# Editing a nanobody against a DUF1330 protein

A phenylalanine projects from a strand of the target, a DUF1330 domain-containing protein from Pseudomonadota, offering an aromatic surface among charged neighbours. Our starting nanobody covers it with its third binding loop, CDR3.

Target sequence: MSKQKGYIYAELVVNDSAYFFNEYMPRVRPVLEQYDAKFLIGQDDPQVIEGGRDVKRVVFIEFDSPERAREFYYSKDYQDVIQYRFDSASAHLYLLDGIET

Starting nanobody: QVQLVESGGGLVQAGGSLRLSCAASGRTDTINAMGWFRQAPGKEREFVAAISRSGGTTYYADSVKGRFTISRDNAKNTVYLQMNSLKPEDTAVYYCAASWDNVGTRRPEYWVDYWGQGTQVTVSS

Predicted structure:
Amino acid sequence: MSKQKGYIYAELVVNDSAYFFNEYMPRVRPVLEQYDAKFLIGQDDPQVIEGGRDVKRVVFIEFDSPERAREFYYSKDYQDVIQYRFDSASAHLYLLDGIET
Amino acid sequence: QVQLVESGGGLVQAGGSLRLSCAASGRTDTINAMGWFRQAPGKEREFVAAISRSGGTTYYADSVKGRFTISRDNAKNTVYLQMNSLKPEDTAVYYCAASWDNVGTRRPEYWVDYWGQGTQVTVSS
Repeated sequence: MSKQKGYIYAELVVNDSAYFFNEYMPRVRPVLEQYDAKFLIGQDDPQVIEGGRDVKRVVFIEFDSPERAREFYYSKDYQDVIQYRFDSASAHLYLLDGIET
Repeated sequence: QVQLVESGGGLVQAGGSLRLSCAASGRTDTINAMGWFRQAPGKEREFVAAISRSGGTTYYADSVKGRFTISRDNAKNTVYLQMNSLKPEDTAVYYCAASWDNVGTRRPEYWVDYWGQGTQVTVSS
């Protein structure tokens, strides 16, 4: 059976880019690495084709399984640093199960 | 983590050429874009060139277009900067850079997730 991947998809409004990239990202990066996360998309200012939601950055992150993505998000290591994201950005963030391949 | 180690810097006469290399080690599967920045004495670090993971997309600073070529060997986890027609203005410490993001999708001043230690390039007149 093909292995089912897990994903985090997020639409961000980054209110303080310096804080987000200088304080949040360096702290979350080692946690993401620990969970074998792969950035499939990291894009400032996505081209909005339809819809009215304000989006300043989109991330799409792949994990080896849906459970692994969930473990990352709820981990103590991530939860200890999540406030840096809240202090610099707002988000619509989703945990997603990939289609089995 | 990821480590980036530059090599190939040195002293060269104006009009000459140098080839810089940067080898990545560690969690290299997290790296998408790689590139080069440089910092001359008393100046801010500036972008030089970047290349996508596949090598299919490249971007260059205007000051180096036509003279510098970035390339990548993914089997070796290495990015190269071929610098031709060097000018004294190219004198700087050159830093290898790597990002989790695609080429050009993040603001330049925040684009880099990993930095190398730098290699000196000196172009004499």

Numbering runs sequentially along each chain, without an antibody scheme. All structures and binding effects are computed rather than measured, and may be mistaken.

## R27Y, R107W and Y114K

This variant's affinity probably sinks below the starting design's. Binder Arg27 originally pairs with target Asp36, Tyr114 hydrogen-bonds to target Glu33, and the Arg107 backbone bonds to target Asp44. Losing the salt bridge may hurt, but the new pose is too uncertain to tell.

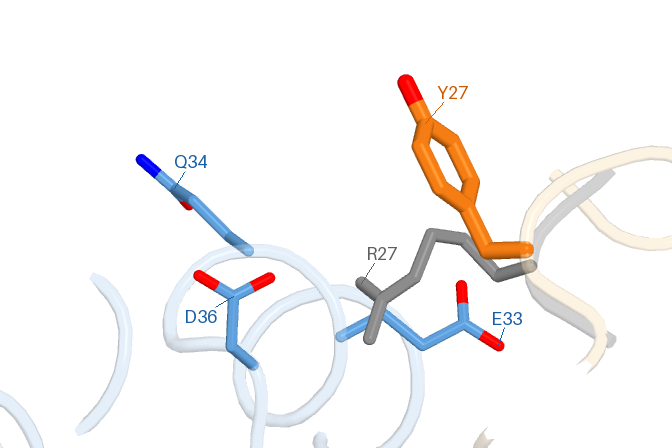
R27Y overlaid on the earlier pose near target Glu33 and Asp36, with the old side chain gray, the new orange and target residues blue. The close-ups each come from a single predicted structure, whose polar contacts are dashed; the text goes by what most predictions agree on, which may be fewer bonds.

## D101E, T105S and Y110E

These edits are predicted to leave a poorer binder. Beforehand, binder Asp101 pairs with target Arg57, Thr105 follows the target strand from Gly42 to Asp44, and Tyr110 rests against target Ser17, Ala18 and Phe21. No reliable pose shows which change matters.

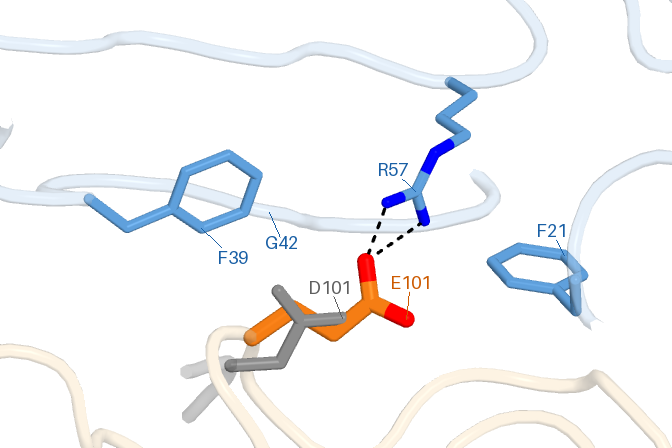
D101E beside target Phe39, Gly42 and Arg57.

## T30S, A33S, D101E and R106F

Modelled engagement wanes with this set. Binder Thr30 only grazes the target and Ala33 has no lasting contact, whereas Asp101 and Arg106 both sit near target Arg57. Phenylalanine at 106 removes a like charge, but the uncertain pose leaves the loss unexplained.

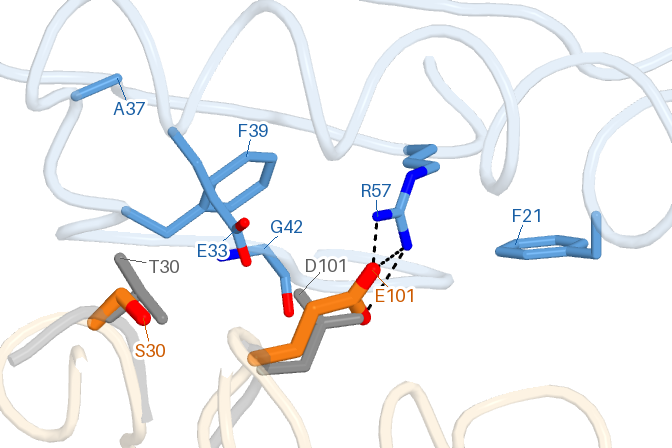
D101E and T30S with target Glu33, Ala37 and Arg57.

## D101E

Alone, D101E has a positive predicted effect on binding, and it enters the working design. Glutamate keeps aspartate's contact with target Gly42 and its salt bridge to Arg57; the extra methylene may let the charges meet more comfortably. The earlier losses involving D101E therefore seem to depend on its companion edits.

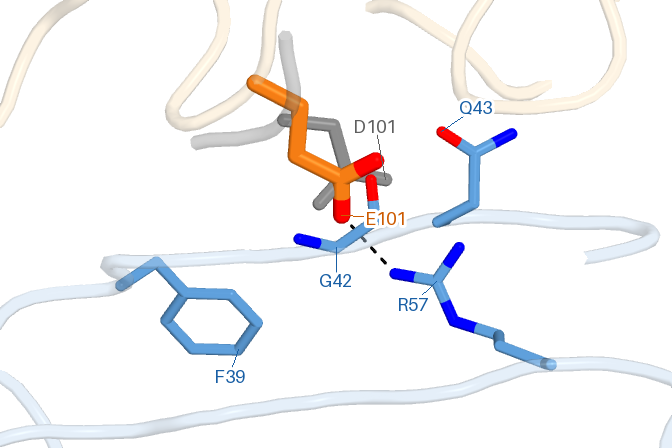
D101E near target Gly42, Gln43 and Arg57.

## P108K

The P108K variant's affinity probably falls far below the working design's. Binder Pro108 has no steady target contact, and the variant cannot be placed reliably, so contacts offer no explanation. Proline restricts the backbone and may help shape this version of CDR3.

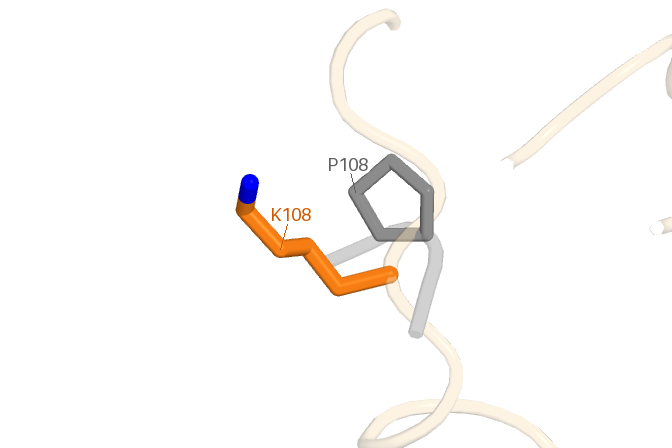
P108K, with no target residue close enough to draw.

## T57S, P108K and D113W

This combination is predicted to make a much poorer binder, with no dependable pose. Of the original binder residues, only Asp113 steadily engages the target, through Arg29. Tryptophan cannot keep that salt bridge, although P108K alone could account for the decline.

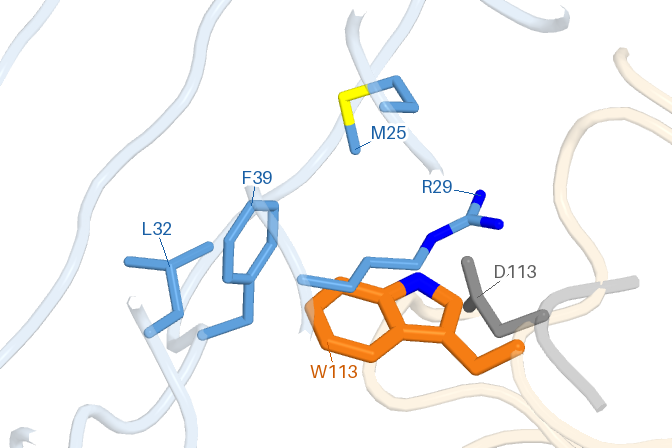
D113W among target Met25, Arg29, Leu32 and Phe39.

## R106I, P108K and D113W

Computed engagement intensifies greatly, and all three edits join the working design. The pose shifts. Binder Lys108 now forms salt bridges with target Asp44 and Asp45, while Trp113 trades aspartate's charge pairing for a broad surface against target Arg29 and Phe39. Binder Asn32 gains a hydrogen bond to the Phe39 backbone, though Thr105 loses some of its strand contacts.

Binder Arg106 previously touched target Phe21 and held a positive charge near Arg57; Ile106 makes no steady contact. Since the other two edits fare badly with Arg106 present, relieving that repulsion may permit an arrangement in which they become useful.

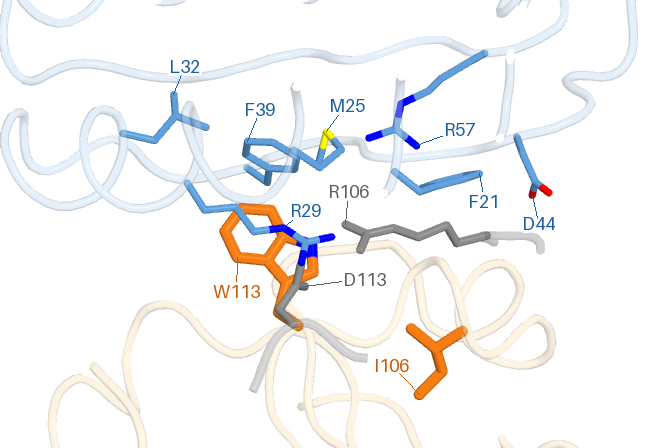
D113W and R106I with target Phe21, Arg29, Phe39 and Arg57.

## D29E, W100F, Y110R and Y114V

The predicted effect here is strongly negative. Binder Asp29 is peripheral, but Trp100 lies against target Leu32, Glu33, Ala37 and Phe39, Tyr110 meets target Phe21, and Tyr114 bonds to Glu33. The new pose is unresolved; shrinking or removing these aromatic groups plausibly costs both packing and hydrogen bonding.

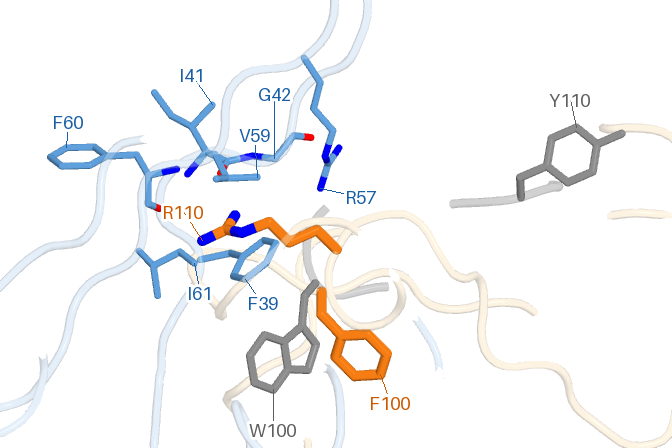
W100F and Y110R overlaid on the earlier pose, with target Phe39, Ile41 and Arg57.

## E101R, T105Y and Y114L

Affinity probably drops far below the working design's, and no trustworthy pose emerges. Arginine at binder position 101 would confront target Arg57, glutamate's former partner. Tyrosine may be too bulky where Thr105 bonds to target Gly42 and Asp44, and leucine cannot reproduce Tyr114's hydrogen bond to target Glu33.

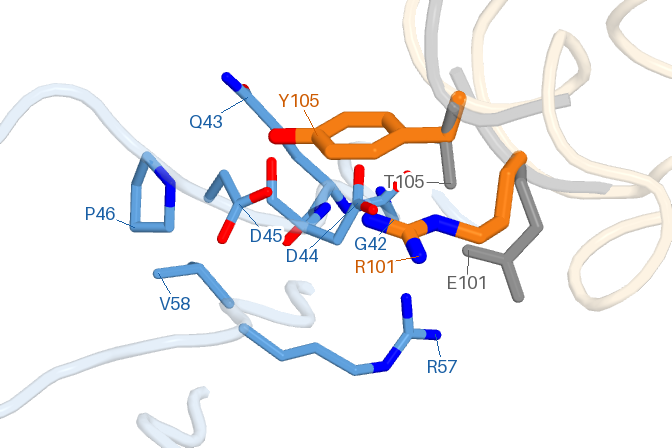
E101R and T105Y overlaid on the earlier pose near target Gly42, Asp44 and Arg57.

## R27N, N32S, T105N and W111Y

These edits are expected to leave a far weaker binder. Asn27 loses the salt bridge to target Asp36, Ser32 the bond to the target's Phe39 backbone, and Asn105 the contact with target Asp44. Binder Tyr111 gains hydrogen bonds to target Asp44 and Arg57 but gives up tryptophan's reach to Phe20. The new bonds apparently cannot offset the combined losses.

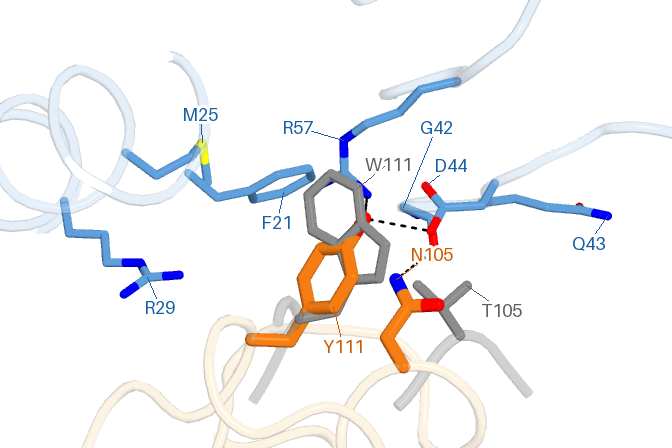
W111Y and T105N with target Phe21, Gly42, Asp44 and Arg57.

## W111Y, V112Q, W113Y and Y114R

Predicted engagement weakens. The binder's smaller rings at 111 and 113 lose target Phe20 and Phe39 respectively, and Arg114 drops the hydrogen bond to target Glu33. Position 112 only brushes target Arg29 either way. Tryptophan's larger surface may suit these aromatic patches, though neither replacement is tested alone.

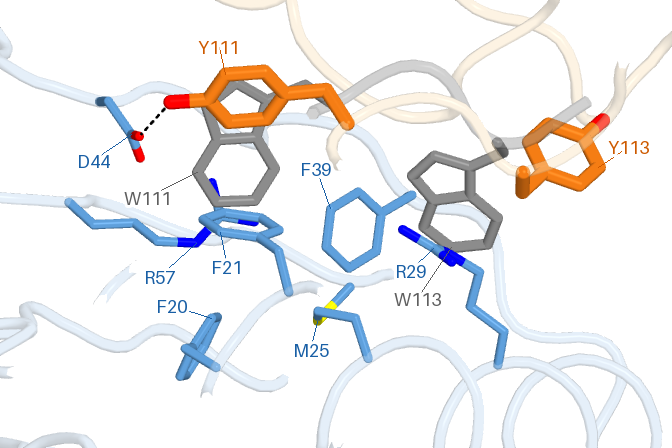
W111Y and W113Y with target Phe20, Phe21, Arg29 and Phe39.

## R27Q, T30S, T57S and Y110E

The computed effect on binding is positive, and the working design takes all four edits. Binder Gln27 exchanges the salt bridge with target Asp36 for contact with Glu33 and a bond to its backbone. Binder Glu110 still lies against target Phe21 and adds a hydrogen bond from its own backbone to Arg29. The serines change no contacts, making 27 and 110 the likelier contributors.

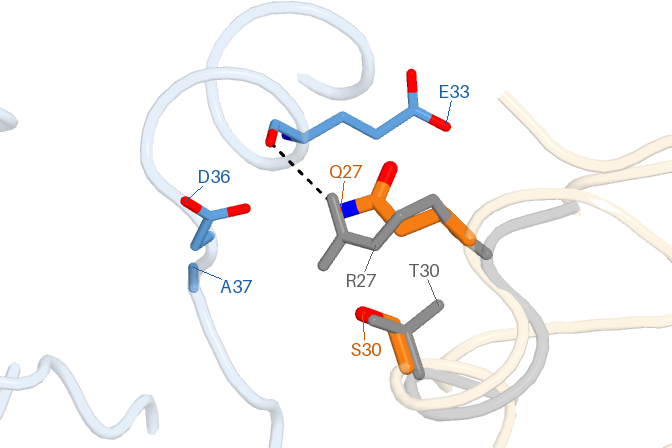
R27Q and T30S beside target Glu33, Asp36 and Ala37.

## N32F, N102S, K108R and V112Q

This variant's affinity probably sinks far below the working design's. Binder Asn32 and Asn102 hydrogen-bond to the target backbone at Phe39 and Gly42, while Lys108 pairs with target Asp44 and Val112 is marginal. Phenylalanine lacks a polar group and serine may fall short, but no reliable pose confirms either explanation.

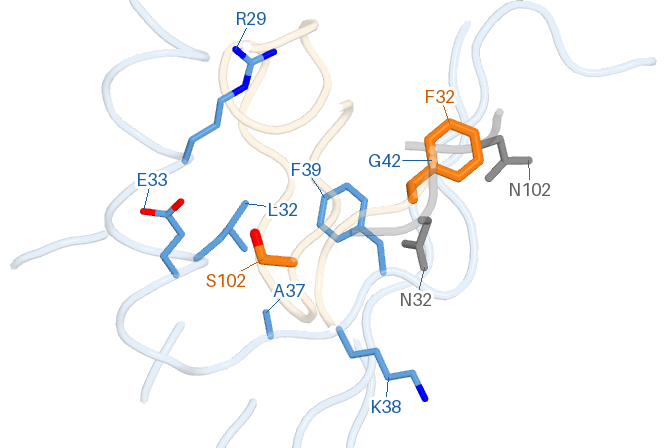
N102S and N32F overlaid on the earlier pose near target Phe39 and Gly42.

## W100V, N102Q and Y114H

The prediction is a much poorer binder, with uncertain placement. Valine could hardly cover the target's Leu32 and Phe39 patch as binder Trp100 does. The other edits may also disturb hydrogen bonds to target Gly42 and Glu33.

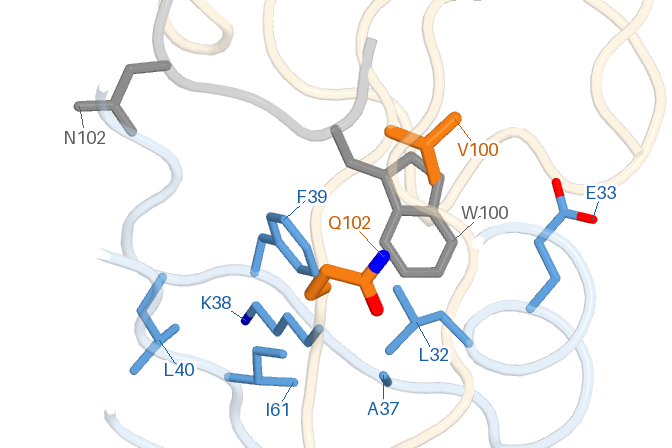
N102Q and W100V overlaid on the earlier pose near target Leu32, Glu33 and Phe39.

## E101W, E110Y and W113Q

Modelled engagement wanes sharply, again without a dependable pose. Binder position 101 loses the charge that pairs with target Arg57, and 113 loses the ring lying against target Arg29 and Phe39. Either seems a likelier cause than restoring Tyr110, which earlier working designs accommodate beside target Phe21.

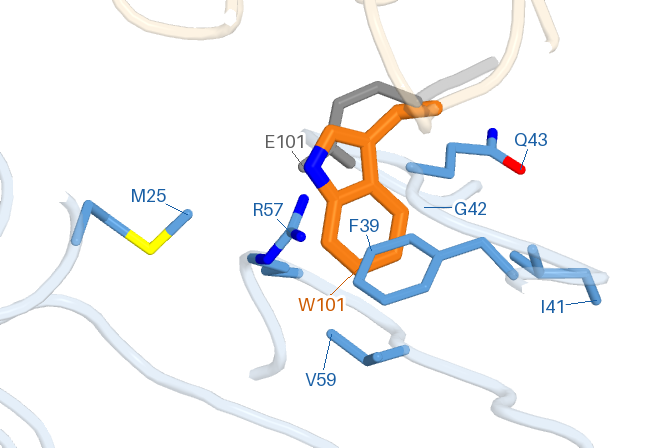
E101W overlaid on the earlier pose near target Phe39, Gly42 and Arg57.

## Q27R, E110Y and W113D

These reversions have a strongly negative predicted effect. Binder Arg27 and Asp113 recover salt bridges to target Asp36 and Arg29, but 113 loses target Phe39 and Tyr110 lacks the backbone bond to Arg29. Arg27 and Tyr110 are tolerated earlier alongside Trp113, so suspicion falls mainly on removing the tryptophan.

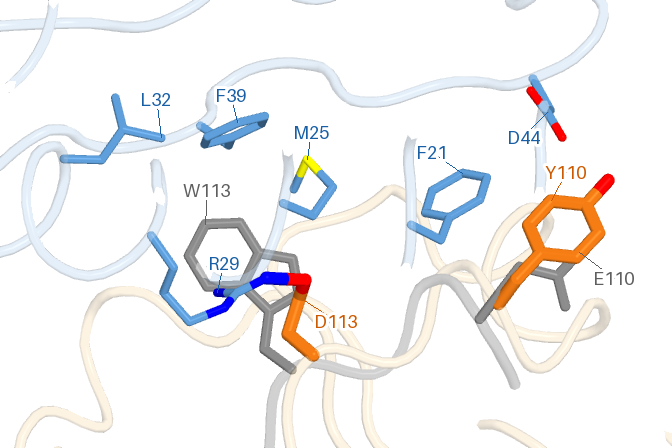
W113D and E110Y with target Phe21, Arg29 and Phe39.

## N102Q

The N102Q variant's affinity probably falls below the working design's. Glutamine retains asparagine's hydrogen bonds to target Gly42 and adds contact with Ile41, so the contacts do not explain the loss. The longer side chain may fit less comfortably against the strand.

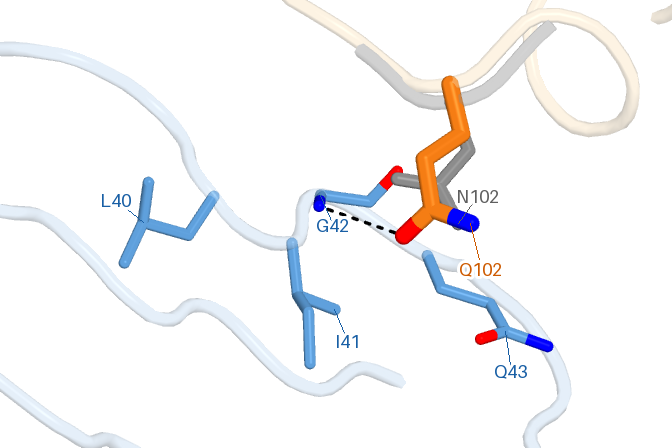
N102Q beside target Ile41, Gly42 and Gln43.

## What this target wants from a binder

The best design carries R27Q, T30S, T57S, D101E, R106I, P108K, Y110E and D113W. Its interface is confidently modelled, and it is predicted to bind far better than the start.

Final nanobody: QVQLVESGGGLVQAGGSLRLSCAASGQTDSINAMGWFRQAPGKEREFVAAISRSGGSTYYADSVKGRFTISRDNAKNTVYLQMNSLKPEDTAVYYCAASWENVGTIRKEEWVWYWGQGTQVTVSS

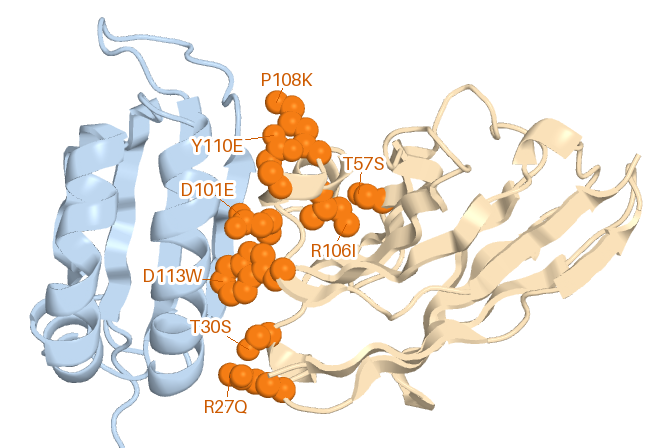
The final complex, with the target pale blue, the binder pale orange and changed side chains as orange spheres.

The predictions favor large aromatics in the binder's CDR3: Trp100 against target Leu32 and Phe39, Trp111 against target Phe20, Phe21 and Met25, and Trp113 against target Arg29 and Phe39. Around these, they favor compact polar residues, Asn32, Asn102 and Thr105, bonding to the target's strand backbone, with binder Gln27 and Tyr114 engaging target Glu33 and binder Glu110 beside Phe21.

They also favor matched charges: binder Glu101 opposite target Arg57, and Lys108 opposite target Asp44, the latter only in the company of Ile106 and Trp113. Designs that shrink the tryptophans, lengthen Asn102 or place positive charge near target Arg57 are predicted to fare worse. Most of these preferences come from grouped edits, so they are best kept as combinations.